Interface edits in a nanobody designed against an XRE-family transcriptional regulator

Target, a transcriptional regulator with an XRE-family helix-turn-helix domain: MTPLGERIRELRRERGVSQKDMAASIGVSAAYLSALEHGHRGVPTWAMIQKIIGYFNVIWDDAEELQKLAEGSHPRVVVDTAGLSAAATELANLMAEAIDELNDAELSALNAQVREAIARKKRR

Starting nanobody: EVQLVESGGGLVQAGESLRLSCAASGSIGSYLFMGWYRQPPGKQREGVAAITNNGYRGYAESVKGRFAISKANAKNTVYLQMNSLRPEDTAVYYCKVLDQGGSYWGQGTQVTVSS

Modelled complex:
């Protein structure tokens, strides 16, 4: 399950549009759109993100939310721990080494822990 | 990196018109929307008008029928035509682009409408 896929599904349902009709409009198969909404597809290209967002005619807050969700879906990231603690460096290297060996359930649990830690810092 | 250059603000009387322009540097069709926000004195910044990559135009309810957003072909330049201006339209108007890298803002241009 991806946050982007969930948000796309919510937007589609709010407008009363079937997956089939939306898929036809943006030029993808219904199977692709279903898989994307349920988090079974990889990260869409930015061009595809633009087609999806343009289909919904969203601006302002809704568009910003989708941009942020798409940004978090970049397939290649660099974590520079120079000047950070030894624990930060260890975590980054463990993730780089192990990320393709973890299953989706394990990855989701780790993501949840990171998100909760971030949320606690912002409440201060 | 996107830089935004705004022009067209000024002082006018109620009922008159102004046209704002915003040119985006490096303008390629990778954005989600371009548009205008405004910040009235003592109030929060609010959306005014936006145009999406595919040409959809959205407006704040308070300006529908009076303001029109447009985009120049082959350029990432947007215009805001402001007709029938009212004192409550007085604000700093900001151009914004939302693209893959996030939000980019202009420096703002003052629009003042006297009664």
């Amino acid at each position: 399950m991806t946050p982007l896929g969930e948000r796309i599904r919510e937007l589609r349902r709010e407008r009363g549009v079937s997956q089939k009709d939306m898929a036809a409009s943006i030029g993808v198969s219904a199977a692709y759109l279903s898989a994307l909404e349920h988090g079974h597809r990889g990260v869409p290209t930015w061009a595809m993100i633009q087609k999806i967002i343009g289909y919904f005619n969203v601006i302002w807050d809704d568009a910003e939310e989708l941009q942020k969700l798409a940004e978090g879906s970049h397939p290649r990231v660099v974590v520079d721990t120079a000047g950070l603690s030894a624990a930060a460096t260890e975590l980054a290297n463990l993730m780089a080494e192990a990320i393709d060996e973890l299953n989706d359930a394990e990855l989701s649990a780790l993501n949840a822990q990171v998100r909760e830690a971030i949320a606690r810092k912002k409440r201060r | 990196e996107v830089q935004l250059v705004e022009s067209g603000g000024g002082l006018v009387q109620a009922g008159e018109s102004l046209r704002l322009s915003c040119a985006a540097s490096g303008s390629i069709g990778s954005y989600l929307f371009m548009g205008w926000y405004r910040q009235p004195p003592g109030k929060q910044r609010e959306g005014v008008a936006a145009i999406t990559n595919n040409g959809y135009r959205g407006y704040a309810e308070s300006v529908k029928g009076r303001f029109a957003i447009s985009k120049a072909n082959a350029k990432n330049t947007v215009y805001l035509q402001m007709n029938s201006l009212r004192p409550e339209d007085t604000a700093v108007y900001y151009c914004k682009v939302l693209d893959q890298g996030g939000s980019y803002w202009g420096q703002g241009t003052q629009v003042t409408v006297s009664s």

The site comprised the target's helical residues Trp46, Ile49, Gln50, Lys51, Ile53, Gly54, Ala63, Glu64, Gln67 and Glu71, together with its Asn57–Trp60 loop. Both chains were numbered sequentially, without an antibody numbering scheme. All structures were modelled, and every effect came from comparing computed interfaces rather than from measurement. Each variant was built on, and compared with, the incumbent, the best design up to that point.

The first variant combined Gly58Phe, Lys96Arg and Gln100Tyr. Gly58 had grazed target Ile59 and Trp60, Lys96 had formed a salt bridge with target Glu64, and Gln100 had contacted target Trp46 and Gln67. The variant was predicted to bind far worse. No reliable complex emerged, leaving the cause unresolved.

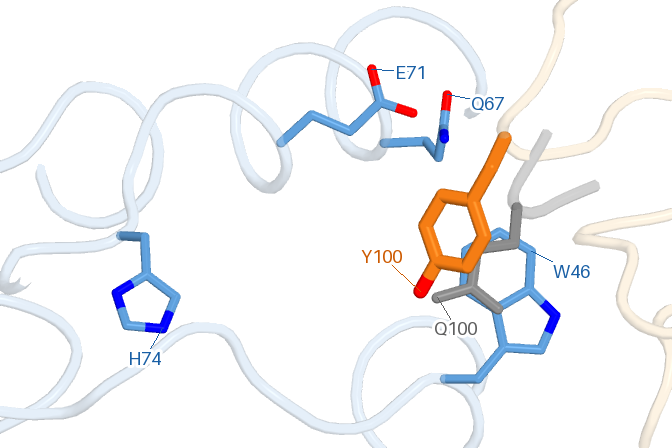
Gln100Tyr near target Trp46, Gln67 and Glu71, with the old side chain gray, the new one orange and target residues blue. Throughout, dashed lines are the polar contacts of just the one model drawn; a bond that most other predictions lack is treated as absent in the text.

Phe33Tyr and Leu98Asp altered two hydrophobic contacts, Phe33 with target Ile59, Trp60 and Ala63, and Leu98 with target Ala63, Glu64 and Gln67. In the computational screen, the pair weakened binding greatly. The pose was uncertain, but a hydroxyl in a nonpolar patch and a carboxylate beside Glu64 were both plausible liabilities.

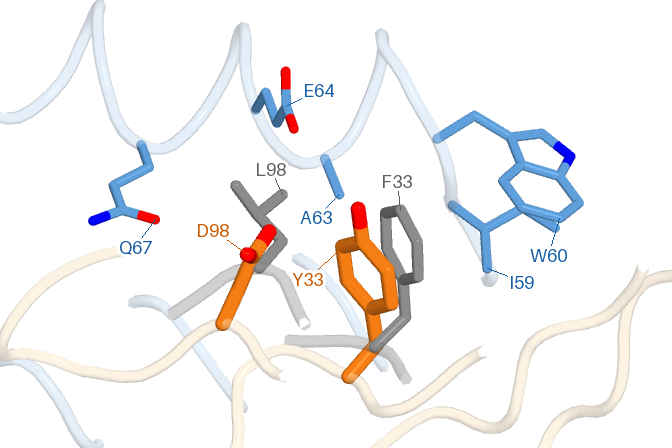
Phe33Tyr and Leu98Asp with target Ile59, Trp60, Ala63, Glu64 and Gln67.

Tyr59Phe changed a nanobody residue without a stable target contact, while Asp99Tyr changed one that brushed target Trp46 and Gln67. These edits made predicted binding weaker. The complex could not be placed reliably, and the sparse original contacts offered no explanation.

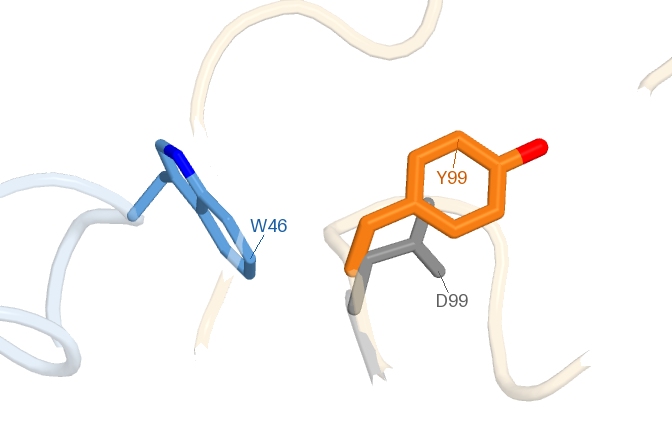
Asp99Tyr beside target Trp46.

Asn53Tyr was paired with Gln100Arg. Asn53 in CDR2 had only skimmed target Gln50, and Gln100 in CDR3 had rested on target Trp46, with a backbone hydrogen bond to target Gln67. The modelled interaction was favoured, and this variant became the incumbent. Tyr53 packed against Gln50 and hydrogen-bonded to its backbone, while Arg100 kept the earlier contacts and added a salt bridge to target Glu71. The longer reach of either side chain may have helped.

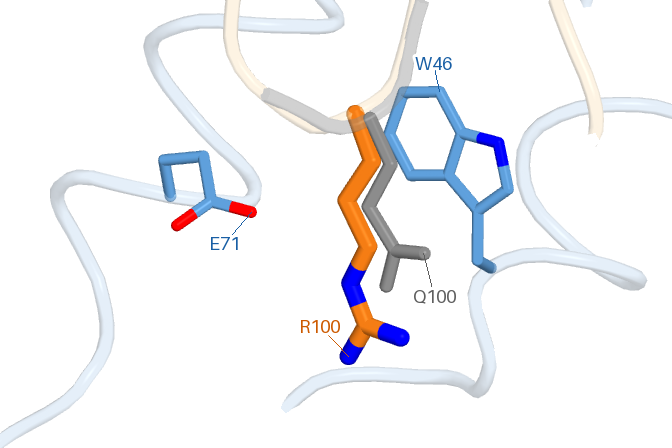
Gln100Arg with target Trp46 and Glu71.

Ala50Val, Arg100Lys and Ser103Arg came next. Ala50 had sat against target Ile59 and Trp60, Arg100 had engaged target Trp46, Gln67 and Glu71, and Ser103 had lain marginally against target Glu64. The variant was predicted to bind much worse and lacked a dependable pose. Valine may have crowded the target loop, or lysine may have stacked less well on tryptophan than arginine's flat guanidinium group.

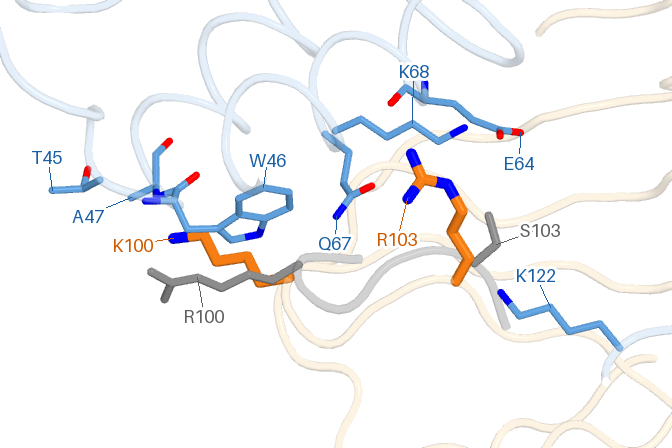
Arg100Lys and Ser103Arg overlaid on the earlier pose, near target Trp46, Glu64 and Gln67.

Tyr53Phe, Gly58Asp and Asp99Gly were then combined. Tyr53 had bonded to the target Gln50 backbone, Gly58 had scarcely reached target Ile59 and Trp60, and Asp99 had made little contact. The edits were predicted to strengthen binding and were carried forward. In a shifted pose, Phe53 covered target Gln50, Ile53 and Gly54, and Asp58 packed on Ile59 and Trp60, hydrogen-bonding to the latter. Nanobody Thr52 also met Ile59, while Gly99 remained peripheral. Broader packing and an acceptor for the indole NH probably outweighed the lost tyrosine bond.

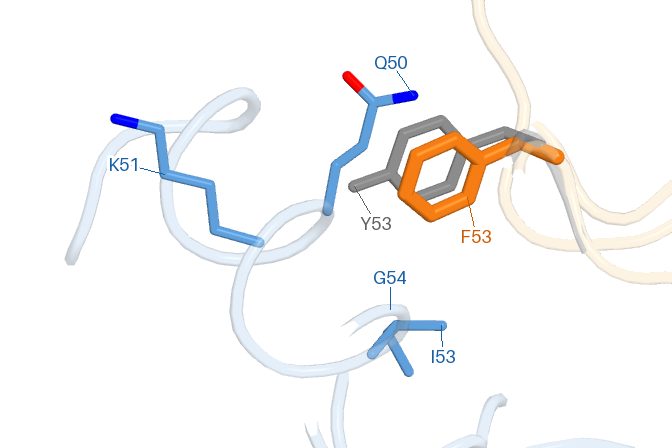
Tyr53Phe with target Gln50, Lys51, Ile53 and Gly54.

Phe53Asn, Asp58Gly and Arg100Gln restored three starting residues. Phe53 and Asp58 had made the contacts just described, whereas Arg100 by then touched only target Trp46. The reversions made computed binding far weaker. Gln100 still met Trp46, but positions 53 and 58 barely reached the target, and Thr52 left target Ile59. Gly99 alone evidently could not sustain the earlier gains.

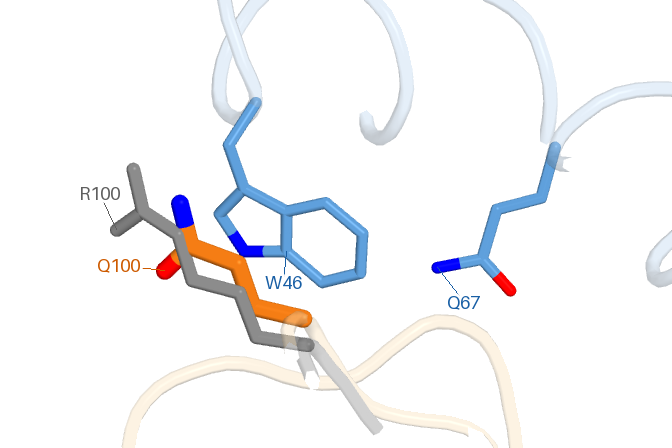
Arg100Gln with target Trp46 and Gln67.

Ile51Leu and Arg100Tyr replaced a residue at the fringe of target Ile59 and the partner of target Trp46, respectively. The predicted interaction was disfavoured. Leu51 stayed marginal, and Tyr100 packed on Trp46 with an added backbone hydrogen bond to target Gln67, so the contacts did not explain the decline.

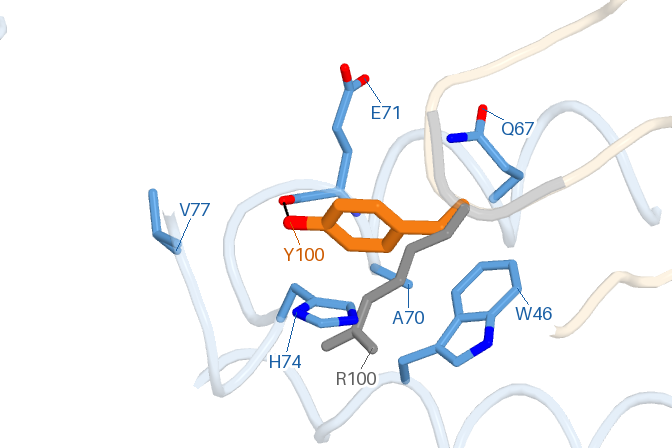
Arg100Tyr with target Trp46, Gln67 and Glu71.

Tyr31Gly was tested with Leu98Gln. Tyr31 in CDR1 had bonded to target Gln50 through its backbone, and Leu98 had packed on target Ala63 and Glu64. The variant was predicted to bind better and became the incumbent. Gly31 kept its bond, the Gly29 and Ser30 backbones also bonded to Gln50, and Ser30 exchanged side-chain contact with target Trp46 for a backbone bond. Gln98 lay on Glu64 and hydrogen-bonded to target Gln67, although Asn54 lost its bond to target Gly54. Glycine may have let CDR1 settle closer, while glutamine suited its polar neighbours.

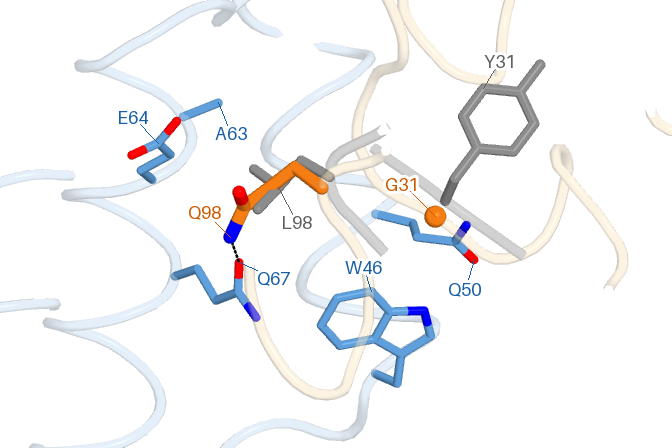
Leu98Gln and Tyr31Gly with target Trp46, Gln50, Glu64 and Gln67.

Ser30Phe and Gln98Arg followed. The Ser30 backbone had bonded to target Trp46 and Gln50, and Gln98 had engaged target Glu64 and Gln67. In the screen, the pair was predicted to weaken binding. Phe30 made no persistent contact, Gly29 lost its bond, and packing on target Ile49 and Ile53 diminished. Arg98 gained a salt bridge to Glu64 but approached target Lys68. CDR1 disruption or repulsion between the positive charges may have outweighed that bridge.

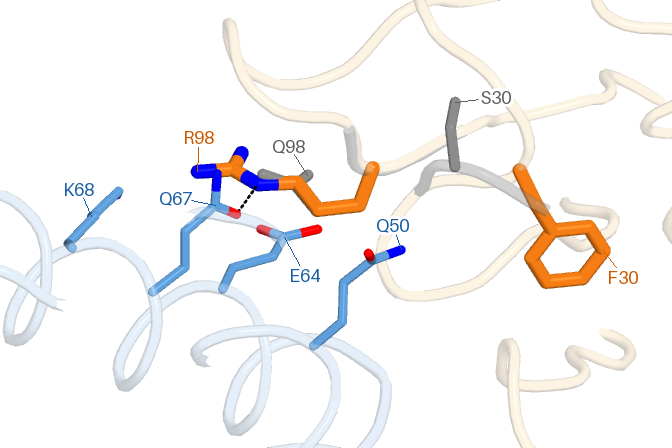
Gln98Arg and Ser30Phe with target Gln50, Glu64, Gln67 and Lys68.

Ser30Arg and Gly99Ala enlarged two residues that had formed backbone hydrogen bonds, Ser30 to target Trp46 and Gln50, and Gly99 to target Gln67. The edits made modelled binding weaker. Those bonds survived and Asn54 regained its own, but Gly29 lost Gln50 and Phe53 lost target Ile53, suggesting that the added bulk subtly altered the fit.

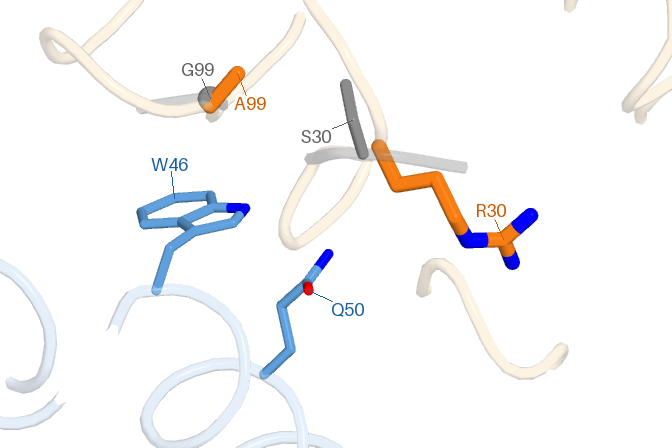
Ser30Arg and Gly99Ala with target Trp46 and Gln50.

Gly31Phe and Gln98Leu replaced a backbone partner of target Gln50 and a hydrogen-bond partner of target Gln67. Interaction with the target was computed to be less favourable. Phe31 kept its bond, but Gly29 and Ser30 lost their backbone bonds, and Leu98 traded the Gln67 bond for packing on target Ala63. The contacts resembled those seen with Tyr31 and Leu98, supporting the benefit of the glycine–glutamine pair without separating its members.

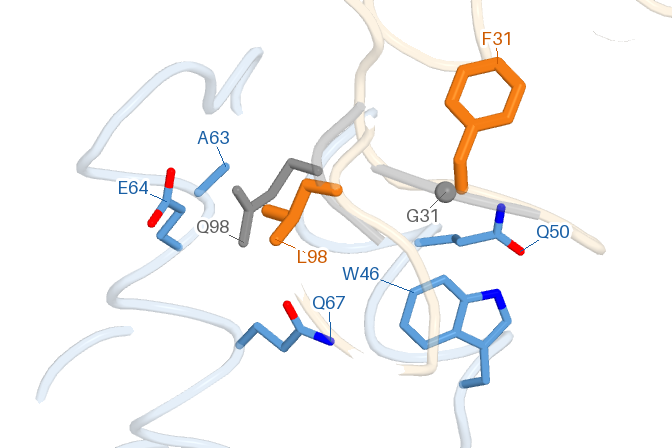
Gln98Leu and Gly31Phe with target Trp46, Gln50, Ala63, Glu64 and Gln67.

Tyr56His and Asp58Glu both faced the target loop, where Tyr56 had packed on Asn57 and Ile59, and Asp58 had lain against Ile59 and bonded to Trp60. The variant was predicted to bind far worse. His56 retained only Asn57, Glu58 packed without the hydrogen bond, and nanobody Gly29, Leu32 and Phe53 each lost a contact. A smaller ring and an overlong acid probably loosened the hold on this loop.

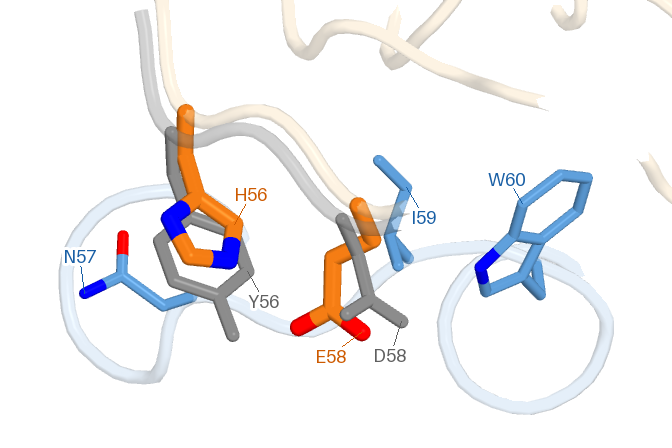
Asp58Glu and Tyr56His with target Asn57, Ile59 and Trp60.

Phe33Glu, Thr52Asp and Asp58Glu placed acids at three positions that had all touched target Ile59, with Phe33 also spanning target Trp60, Ala63 and Glu64. The screen predicted a large loss of binding. No trustworthy pose was obtained, but burying clustered negative charge against a hydrophobic patch near Glu64 would likely be costly.

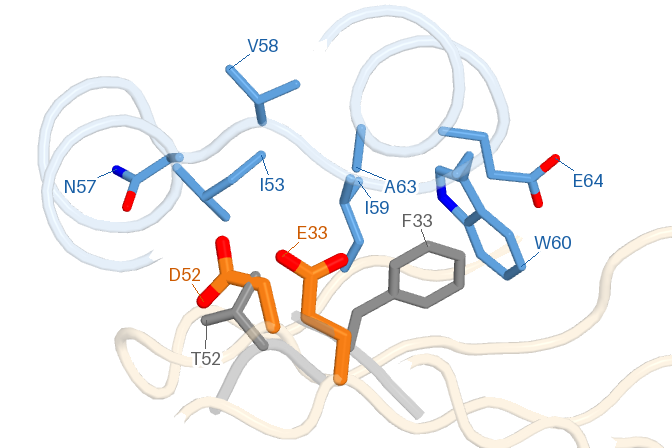
Phe33Glu and Thr52Asp overlaid on the earlier pose, with target Ile59, Trp60, Ala63 and Glu64.

Gly31Asn, Leu32Ile and Phe53Tyr were introduced together. Gly31 had bonded to target Gln50, Leu32 had nestled among target Trp46, Ile49, Gln50, Ile53 and Gln67, and Phe53 had covered target Gln50, Ile53 and Gly54. The edits made predicted binding weaker. Asn31 kept its bond, but Ile32 lost Ile49 and Gln67, Tyr53 only grazed Gln50, and Ser30 lost both backbone bonds. This surface appeared sensitive even to conservative changes in shape.

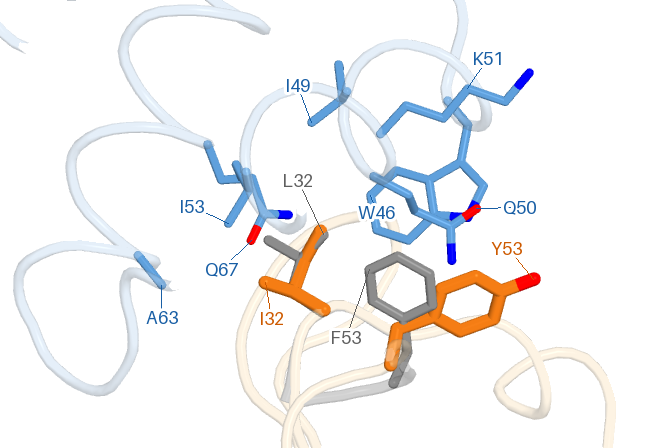
Leu32Ile and Phe53Tyr with target Trp46, Ile49, Gln50, Ile53 and Gln67.

Asn54Thr changed a residue in slight contact with target Gly54, and Arg100Ser shortened the one lying on target Trp46. The modelled interaction was strongly disfavoured. Both contacts persisted, but Phe53 withdrew from target Ile53 and Gly54. The branched threonine may have disturbed CDR2, or serine may have covered the tryptophan less well.

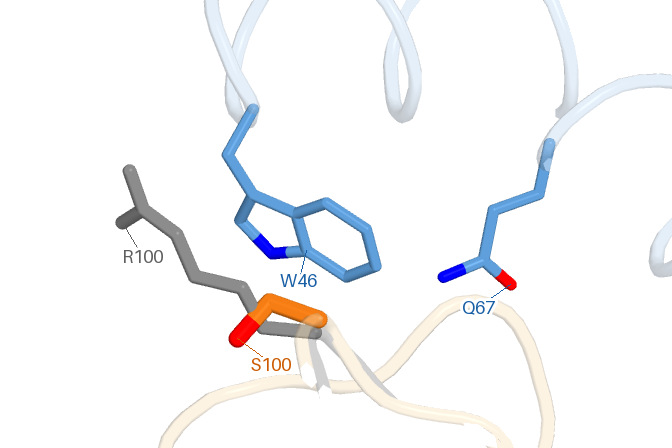
Arg100Ser with target Trp46 and Gln67.

Asp58Tyr and Gly102Leu replaced the hydrogen-bond partner of target Trp60 and a glycine at the edge of target Gln67. The variant was predicted to bind much worse, with no well-defined pose. Loss of that bond or crowding at either position could have been responsible.

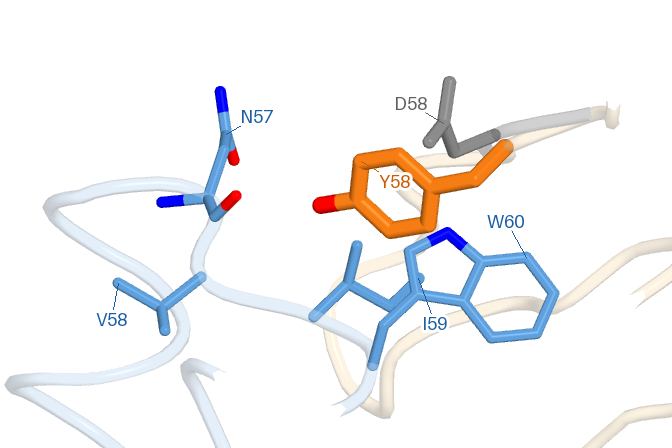
Asp58Tyr overlaid on the earlier pose, with target Asn57, Val58, Ile59 and Trp60.

Gly31Gln, Phe33Leu and Gly99Arg altered the glycines bonded to target Gln50 and Gln67, and the ring packed on target Ile59, Trp60, Ala63 and Glu64. The edits were predicted to weaken binding sharply. The pose was unreliable, but larger residues may have constrained both loops, and leucine offered less surface than phenylalanine.

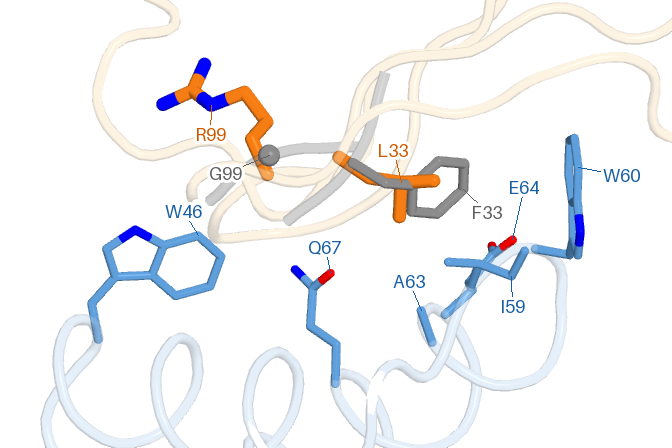
Phe33Leu and Gly99Arg with target Trp46, Ile59, Trp60, Ala63, Glu64 and Gln67.

Gly31Ile, Ala50Val and Asp58Trp added bulk where Gly31 had bonded to target Gln50, and where Ala50 and Asp58 had met target Ile59 and Trp60. They made computed binding far weaker and gave no credible complex. Crowding was plausible, consistent with the other variants carrying Val50 or an aromatic residue at 58.

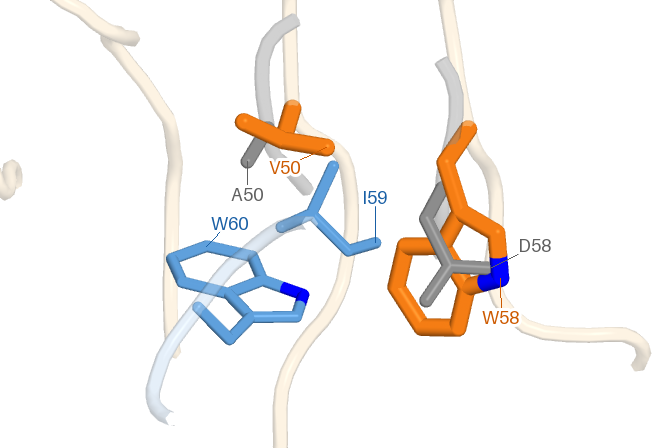
Asp58Trp and Ala50Val with target Ile59 and Trp60.

The best design overall carried Tyr31Gly, Asn53Phe, Gly58Asp, Leu98Gln, Asp99Gly and Gln100Arg. Its interface was modelled with confidence, and it was predicted to bind far better than the starting nanobody.

Final nanobody: EVQLVESGGGLVQAGESLRLSCAASGSIGSGLFMGWYRQPPGKQREGVAAITFNGYRDYAESVKGRFAISKANAKNTVYLQMNSLRPEDTAVYYCKVQGRGGSYWGQGTQVTVSS

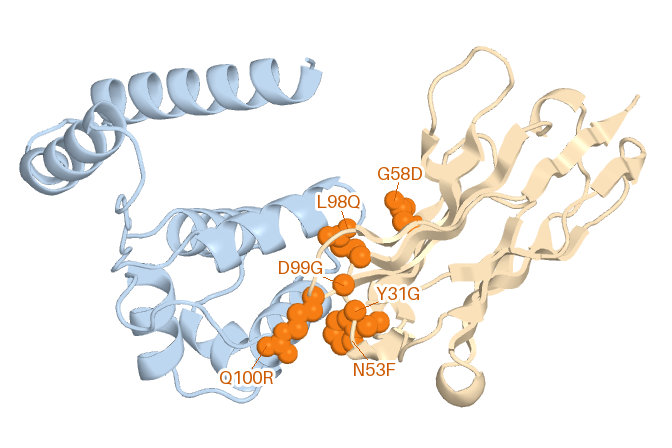
The final complex, with the target pale blue, the nanobody pale orange and side chains differing from the start as orange spheres.

Because edits always came in groups, preferences at single positions remained inferences. The predictions favoured a compact CDR1, with Gly29, Ser30 and Gly31 presenting backbone to target Gln50 and Trp46, and Leu32 filling the space beside target Ile49 and Ile53. Against target Ile59 and Trp60, they favoured nanobody Phe33, Tyr37, a small Ala50, Thr52 and Tyr56, with the short acid Asp58 accepting a hydrogen bond from Trp60. Phenylalanine at nanobody position 53 suited the helix surface around target Gly54. In and beside CDR3, the preferred arrangement paired Lys96 with target Glu64, neutral Gln98 and the Gly99 backbone with target Gln67, and Arg100 with target Trp46. The predictions argued against added bulk at nanobody positions 30, 31, 50 and 99, anything larger than aspartate at 58, replacement of Phe33, and charge at 98.